The target is the ribonuclease P protein component from a Bacillota bacterium.

Target sequence: MVKKENRLRRRNDFTRVYKKGKSYANKYLVVYVLPNGRAVDRFGFSVGKRVGKAVTRNRMRRRLREICRLHVGLLTPGYDIVVIPRNPALEVDYDTIKRALRHLFHKAGIFRNNQ

Starting design, a minibinder: MSEAEEKIDALLKLAEREGKFSYEIKRGMGKVAMYLLDEKGLSPEETEALFKKVFSEYGWNALLAFTEDPNGKDIVLIHPFPLNQ

Structure prediction before any mutation:
């Protein structure tokens, strides 16, 4: 699970990220990235009702949370990051989702030194 | 306002005026986030195909993500990019 200090939870914070953040997308995922002025990254996850049923959505949230948890020390701190699965993400395994998310972290340029 | 955001806005206004979308679309979360206010029975895949067709007429492509706004209302996020990318 992502630690409390690394969670984006407030409604207004998601709204700010969608309005002011930069977006990056591939076949499986969209991420929004916004500088937050803090010493830590915060991760938010948004999985819409049209993506799937509750069990499927909860499984996807768990996968995305785990991938982000494993990257906390690898990413440059100071960003609010919202991760949004696209429908094709439902049909692929964990390793494919992990590679897709890492691809977007690279496109966003938020890996620590020497990415 | 970025050049990409201006292009998205212009494309959506033109397509809406020309009646190319059967959805009522509202901007609520910035230049690339839309509310789908009229459900016409298109699947997410059919909706993306429609946006891709419309955007391609103007030299653009699009990726869509179906999600929720912070209040739980269904939205679509539109990620446009030039066709030669």
């Amino acid at each position: 699970m992502v630690k409390k200090e690394n969670r984006l939870r407030r409604r207004n914070d998601f709204t700010r990220v969608y309005k002011k953040g930069k977006s990056y997308a591939n076949k499986y995922l969209v991420v929004y990235v916004l500088p937050n002025g803090r010493a830590v990254d915060r991760f938010g996850f948004s999985v819409g009702k049209r993506v799937g049923k509750a069990v499927t959505r909860n499984r996807m949230r768990r996968r995305l949370r785990e991938i982000c948890r494993l990257h906390v020390g690898l990413l440059t701190p100071g960003y609010d990051i919202v991760v949004i699965p696209r429908n094709p993400a439902l049909e692929v395994d964990y390793d494919t989702i992990k590679r897709a998310l890492r691809h977007l972290f690279h496109k966003a340029g938020i890996f620590r030194n020497n990415q | 306002m970025s050049e990409a955001e201006e292009k998205i806005d212009a494309l959506l206004k033109l397509a809406e005026r020309e009646g190319k979308f059967s959805y009522e679309i509202k901007r609520g979360m910035g230049k690339v986030a839309m509310y789908l206010l009229d459900e016409k029975g298109l699947s997410p895949e059919e909706t993306e195909a429609l946006f891709k067709k419309v955007f391609s007429e103007y030299g653009w492509n699009a990726l869509l993500a179906f999600t929720e706004d912070p209040n739980g209302k269904d939205i679509v996020l539109i990620h446009p990019f030039p066709l030669n990318q």

Everything below, structures and outcomes alike, is computed; no assay has tested whether any of these designs binds.

## Design 1: P44E

The starting design is the current lead. P44 sits in helix 3 of the binder. Does replacing it with glutamate make a better or a poorer predicted binder?

Prediction: P44E is a poorer predicted binder, and the lead stays as it is. P44 only grazes the target's R50 and N87. With E44 the model settles on no dependable placement, so there are no new contacts to compare. An acid near R50 sounds reasonable, and the contacts do not explain the loss.

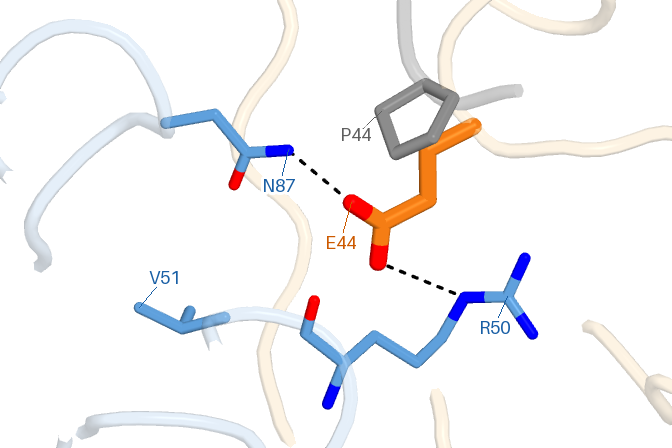
Close-up of P44E, with the old side chain gray, the new one orange, and the target's R50, V51 and N87 blue. Throughout, dashed lines are the polar contacts of just the one model drawn; the discussion ignores those that don't recur across predictions.

## Design 2: A65D

A65 lies in strand 1 of the binder. What does an aspartate do there?

Prediction: the replacement gives a poorer predicted binder and is dropped. A65 rests against the target's V30, a nonpolar side chain. D65 leaves the model without a trustworthy pose. A likely reason is that a charged group is a poor match for a nonpolar neighbor.

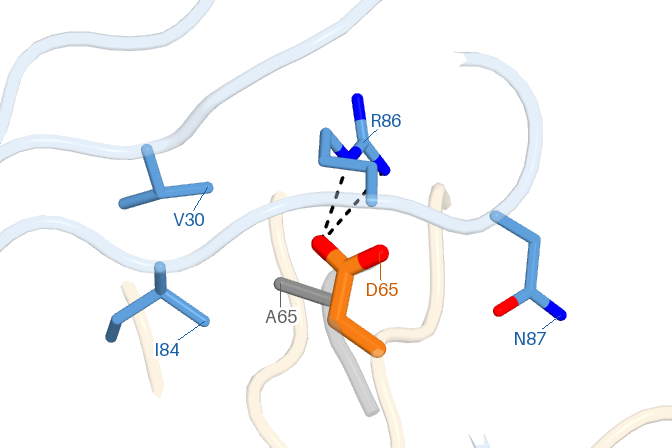
Close-up of A65D beside the target's V30, I84, R86 and N87.

## Design 3: T67A + P70D + N71D

T67 is in strand 1, and P70 and N71 are in the loop that follows it. Do these three replacements help or hurt together?

Prediction: the trio is a better predicted binder and becomes the current lead. A67 keeps T67's contact with the target's I84 but gives up its hydrogen bonds to S46. N71 had a hydrogen bond to the target's R11, and D71 holds nothing steadily. P70 lay against R11 and F14. D70's side chain instead hydrogen-bonds to the backbone of the target's N12, F14 and T15, and to T15's side chain. Aspartate's ability to accept several hydrogen bonds may explain the gain, though this design cannot separate the three replacements.

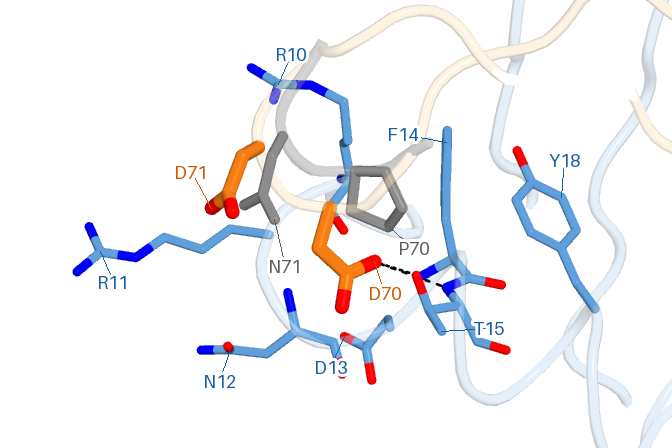
Close-up of P70D and N71D with the target's R10, R11, N12, D13, F14, T15 and Y18.

## Design 4: S43K + E68L + D69S

S43 is in the loop before helix 3; E68 and D69 are at the end of strand 1. How does the lead fare with all three replaced?

Prediction: this is a far poorer predicted binder, and none of the three is kept. In the lead, E68's backbone hydrogen-bonds to the target's Y18 and S46, and its side chain lies along V47. S43 is only lightly in touch with R50, and D69 with R10 and T15. The new version has no reliable pose. Two acids are lost and a lysine is added facing a target rich in arginine and lysine, so charge may be the problem, but the blame cannot be divided.

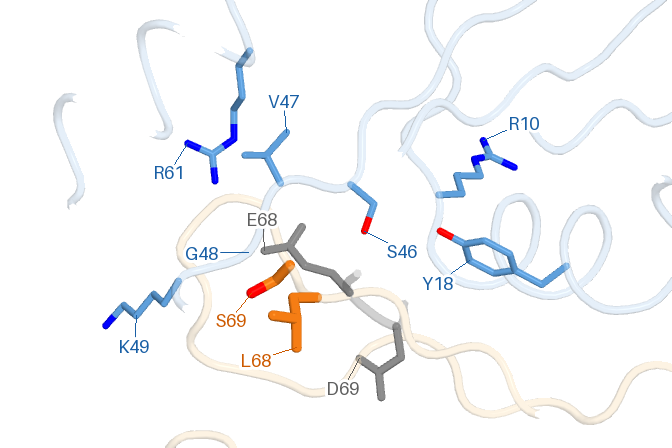
Close-up of E68L and D69S with the target's R10, Y18, S46, V47, G48, K49 and R61.

## Design 5: L63W + L64G + D70E

L63 and L64 are neighbors in strand 1, and D70 is in the loop beyond. Can the lead take a larger ring, a bare glycine and a longer acid at once?

Prediction: it becomes a poorer predicted binder, so the lead is unchanged. W63 keeps L63's contacts with the target's A25 and R86 and adds N26, while G64 gains a backbone hydrogen bond to R86. E70, however, loses the side-chain hydrogen bonds D70 made, keeping a backbone one to T15 and contact with N12 and T15. The whole pose also shifts. Glutamate has the same charge as aspartate but is longer, which may be why it does not reproduce those bonds; the other two replacements could also contribute.

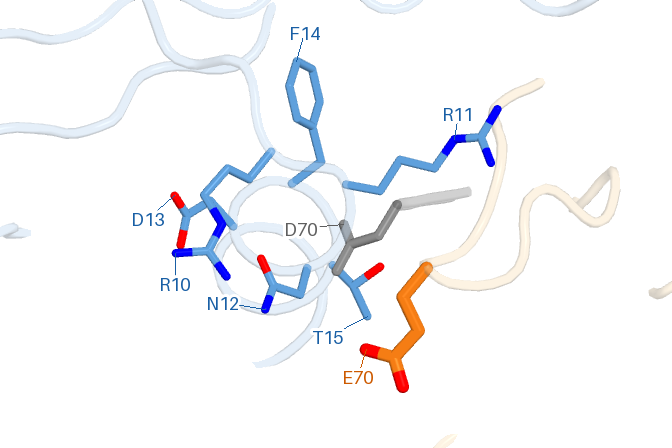
Close-up of D70E with the target's R10, R11, N12, D13, F14 and T15.

## Design 6: D70G

Here the loop residue D70 is replaced alone, by glycine. Does its side chain matter?

Prediction: D70G is a poorer predicted binder, and D70 stays. The hydrogen bonds to N12, F14 and T15 vanish, leaving G70 in slight contact with the target's R9, R10, R11 and F14. Nearby, D69 and D71 move against R11, without making up the difference. Since nothing else changes, the loss points to the aspartate side chain, probably through its hydrogen bonds.

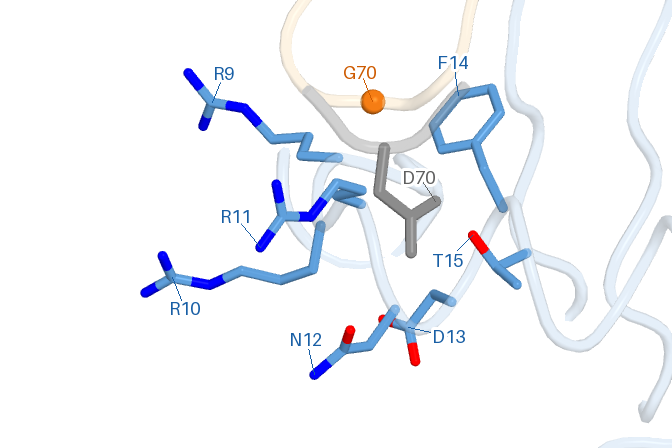
Close-up of D70G with the target's R9, R10, R11, N12, D13, F14 and T15.

## Design 7: E39S

E39 is in helix 2. What happens when this acid becomes a small, neutral serine?

Prediction: E39S is about as good a predicted binder as the lead, which keeps E39. E39 forms a salt bridge with the target's R50, while S39 just brushes it. Elsewhere E68 gains a salt bridge with K49, and D70 comes to rest on F14. Those gains may offset the lost charge pair.

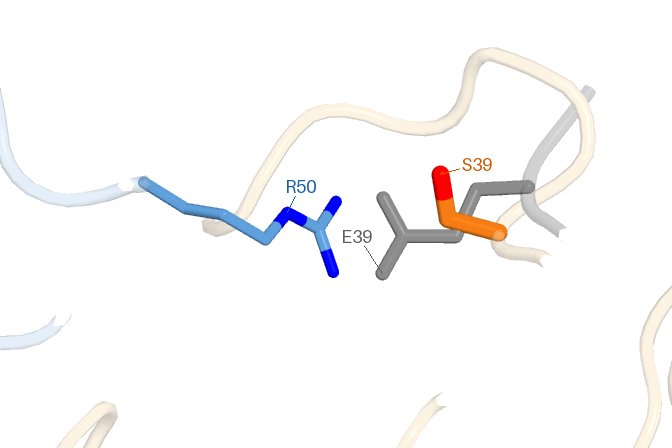
Close-up of E39S with the target's R50.

## Design 8: A65W + G72D

A65 is in strand 1 and G72 in strand 2. Does a very large side chain at 65, paired with an acid at 72, improve the lead?

Prediction: the pair is a poorer predicted binder and is not adopted. A65 sits against the target's V30 and I84, and G72 has only a faint contact with R10. Neither new residue can be placed with confidence. Tryptophan may simply be too big for the space at 65, but G72D is not ruled out as a cause.

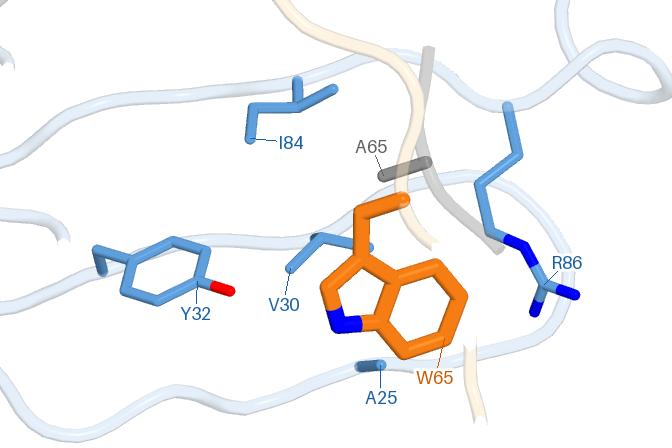
Close-up of A65W with the target's A25, V30, Y32, I84 and R86.

## Design 9: L63Y + A67I + D70P

Two strand 1 residues grow larger, and the loop's D70 becomes proline. Is the exchange worthwhile?

Prediction: it is a poorer predicted binder, and the lead stands. Y63 adds N26 to the contacts with A25 and R86, and I67 adds Y18 and S46 to the one with I84. P70 touches only the target's R11, with all of D70's side-chain hydrogen bonds gone. Proline's side chain cannot form them, which may outweigh the added contact, as the loss with D70G alone suggests.

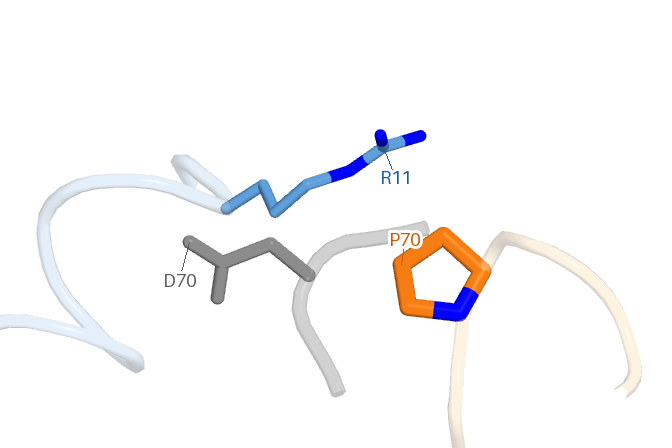
Close-up of D70P near the target's R11, with the old binder laid onto the new pose.

## Design 10: L64Y

L64 is in strand 1, between two residues that face the target. Does tyrosine suit it?

Prediction: L64Y is a poorer predicted binder and goes no further. L64 hardly meets the target's R86, whereas Y64 gains a backbone hydrogen bond to it. In exchange, the binder's E48 loses its salt bridge with R86, and E68 leaves V47. The lost charge pair may be part of the cost.

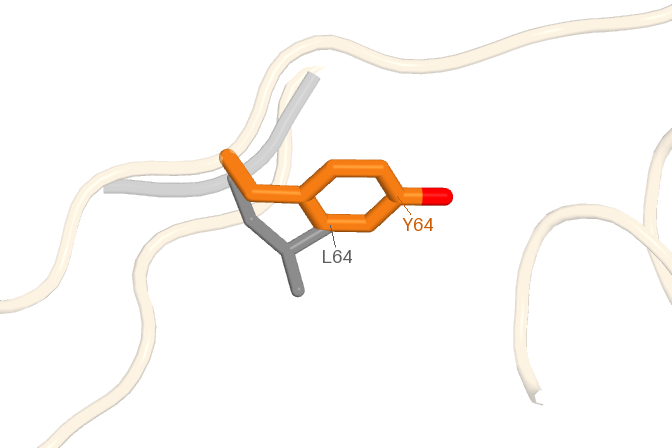
Close-up of L64Y, where no target residue is close enough to be drawn.

## Design 11: F66S + G72V

F66 is in strand 1 and G72 in strand 2. What follows when the first shrinks and the second grows?

Prediction: the result is a far poorer predicted binder, and both are rejected. F66 lies against the target's R50, and its backbone pairs with that of G48. G72 has little contact to lose. No convincing pose remains. Serine is small and polar, so losing F66's nonpolar bulk is a plausible cause, though G72V is entangled with it.

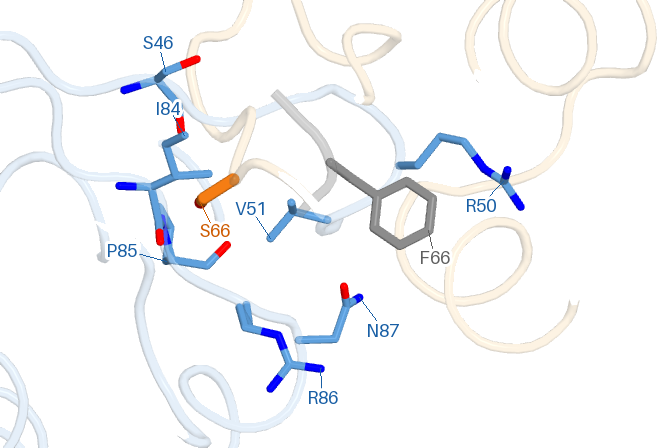
Close-up of F66S, the variant laid onto the earlier design's pose, with the target's S46, R50, V51, I84, P85, R86 and N87.

## Design 12: G30A + A65L

G30 is in helix 2, and A65 in strand 1 is now given a medium-sized nonpolar side chain. How does this pair compare?

Prediction: it is a far better predicted binder, and both replacements join the current lead. L65 keeps A65's contacts with the target's V30 and I84 and reaches Y32. Residue 30 has no lasting target contact before or after. In helix 2, Y23 now meets K19, L37 meets R50, and D38 forms a salt bridge with R50, while E48 loses its salt bridge with R86. Leucine probably fills the nonpolar patch better than alanine, but G30A may share the credit.

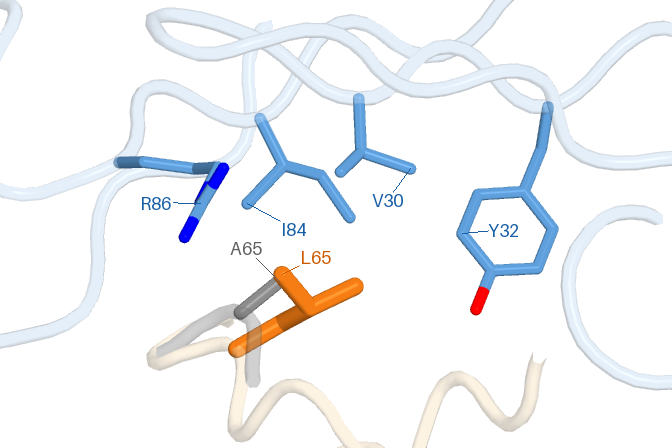
Close-up of A65L with the target's V30, Y32, I84 and R86.

## Design 13: E45L + A67L

E45 is in helix 3 and A67 in strand 1. Does leucine help in both places?

Prediction: no, this is a far poorer predicted binder, and the lead is kept. E45 has a marginal contact with the target's N87, which L45 does not retain. L67 touches Y18 and S46 as well as I84, yet E68 loses its backbone hydrogen bond to Y18 and its contact with V47, and D70 loses its bond to N12's backbone. The larger side chain at 67 may crowd its neighbors, although E45L clouds the reading.

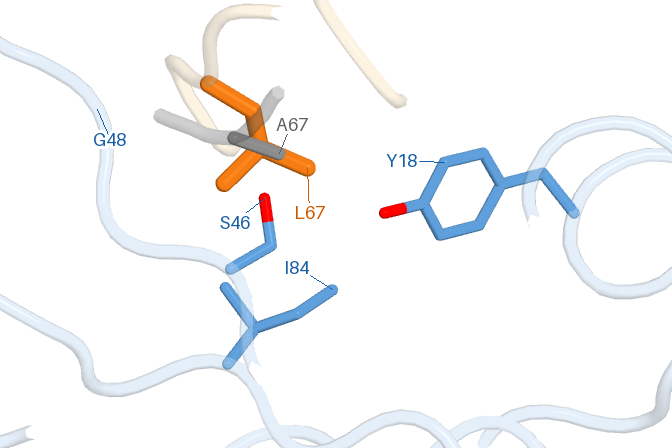
Close-up of A67L with the target's Y18, S46, G48 and I84.

## Design 14: Y23V + F66Y + H79N

Y23 is in helix 2, F66 in strand 1 and H79 in strand 2. Can the lead absorb these three?

Prediction: it turns into a far poorer predicted binder, and all three are discarded. V23 keeps Y23's contact with the target's K19 but loses Y18. Y66 keeps F66's contacts and adds V51. N79 still hydrogen-bonds to S23 and gains a bond to Y32, but no longer rests on S23 and A25. Smaller side chains at 23 and 79 may cover the target less well; which replacement costs most is unknown.

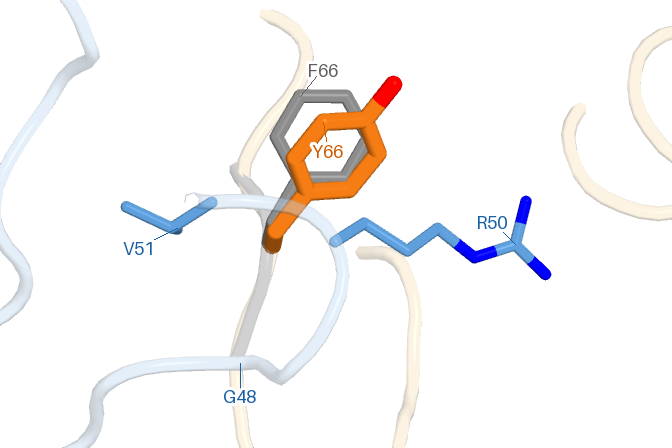
Close-up of F66Y with the target's G48, R50 and V51.

## Design 15: F66I

Now F66 in strand 1 is replaced alone, by isoleucine. Is an aromatic ring needed?

Prediction: F66I is level with the lead as a predicted binder, and F66 is retained. I66 keeps the backbone pairing with the target's G48 and the contact with R50, and also touches G48 and V51. Both side chains are sizable and nonpolar, which may be what this position needs.

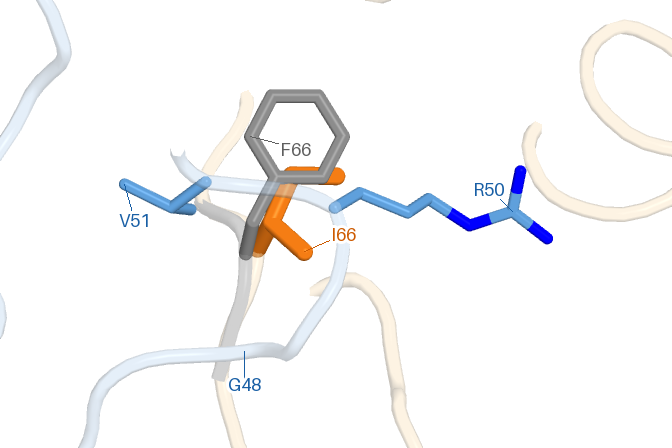
Close-up of F66I with the target's G48, R50 and V51.

## Design 16: M34D + D70F

M34 is in helix 2 and D70 in the loop after strand 1. Does an acid in one place pay for losing one in the other?

Prediction: the swap yields a poorer predicted binder and is not carried forward. D34 forms a salt bridge with the target's R50, where M34 made slight contact, but D74 loses its own with the same residue. D70's side-chain hydrogen bonds to the backbone of N12, D13, F14 and T15 disappear, and F70 lies against R9, R10, R11 and F14 instead. Phenylalanine's side chain cannot replace those bonds, a likely reason for the drop, though M34D is not cleared.

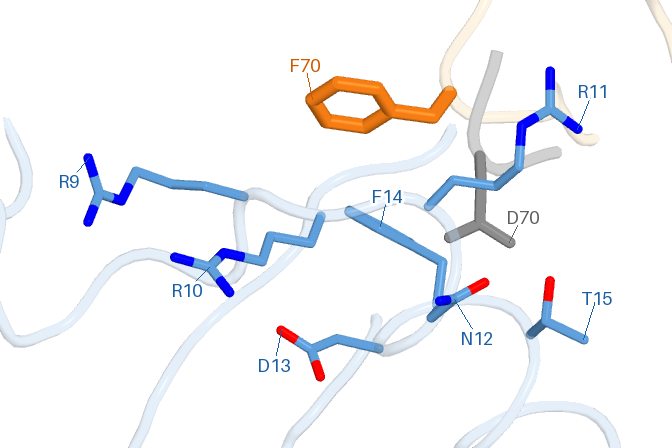
Close-up of D70F with the target's R9, R10, R11, N12, D13, F14 and T15.

## Design 17: L63Y

L63 in strand 1 is replaced alone, by tyrosine. Does it gain or lose?

Prediction: L63Y is a better predicted binder and becomes part of the current lead. L63 rests on the target's R86, and Y63 covers both R86 and A25. E48 regains its salt bridge with R86, and H79 meets Y24. Tyrosine's larger aromatic side chain probably offers R86 a broader surface.

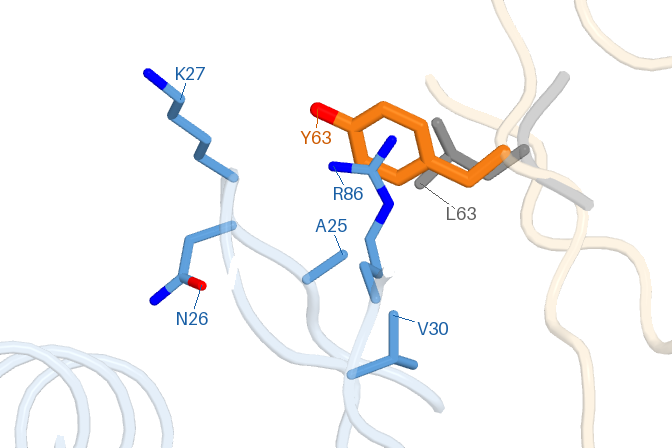
Close-up of L63Y with the target's A25, N26, K27, V30 and R86.

## Design 18: K13R + P82K

K13 is in helix 1 and P82 in strand 2. Do these two basic replacements shift the prediction?

Prediction: they leave a predicted binder of about the same quality, and the lead remains without them. Neither position has a lasting target contact before or after. E68 gains a salt bridge with the target's R10, and D69 a backbone hydrogen bond to it, with no visible benefit. Positions this remote probably have little direct influence.

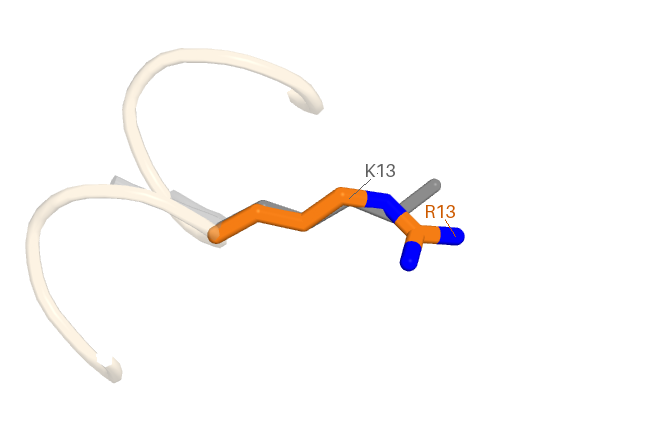
Close-up of K13R, where no target residue is close enough to be drawn.

## What this target wants from a binder

The best design is the lead from design 17, carrying G30A, L63Y, A65L, T67A, P70D and N71D. It is a far better predicted binder than the start.

Final design: MSEAEEKIDALLKLAEREGKFSYEIKRGMAKVAMYLLDEKGLSPEETEALFKKVFSEYGWNAYLLFAEDDDGKDIVLIHPFPLNQ

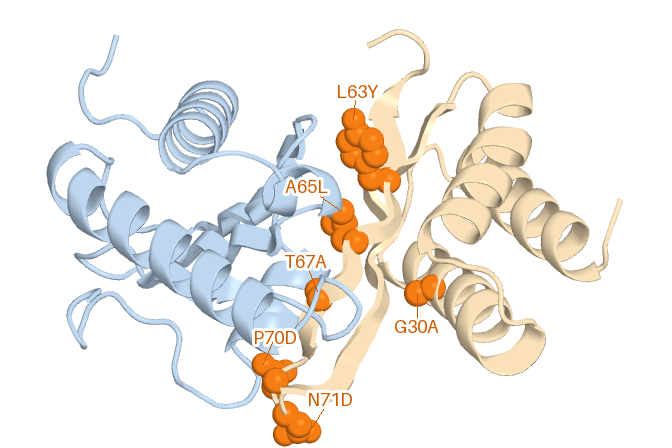
The whole final complex, target pale blue and binder pale orange, with the side chains that differ from the start as orange spheres.

The predictions favor a binder whose strand 1 and following loop carry much of the interface. Position 70 wants aspartate, which hydrogen-bonds to the target's N12 to T15 stretch. Glycine alone is poorer there, and glutamate, proline and phenylalanine are poorer in company.

Position 65 faces V30, Y32 and I84 and favors a medium nonpolar side chain. Leucine does well alongside G30A, aspartate fails alone, and tryptophan fails beside G72D. Position 63 favors tyrosine against A25 and R86. Position 66 accepts phenylalanine or isoleucine; serine there coincides with a large loss, but not in isolation. At 67, small alanine is the safer choice, since isoleucine and leucine appear only in poorer combinations.

The target's many basic residues invite acids, such as D38 toward R50, E48 toward R86 and D71 toward R11. Yet a single salt bridge can be expendable, as E39S shows, and an acid at 44 or 65 is poorer. The predictions also advise against tyrosine at 64, and against judging a replacement by its added contacts alone.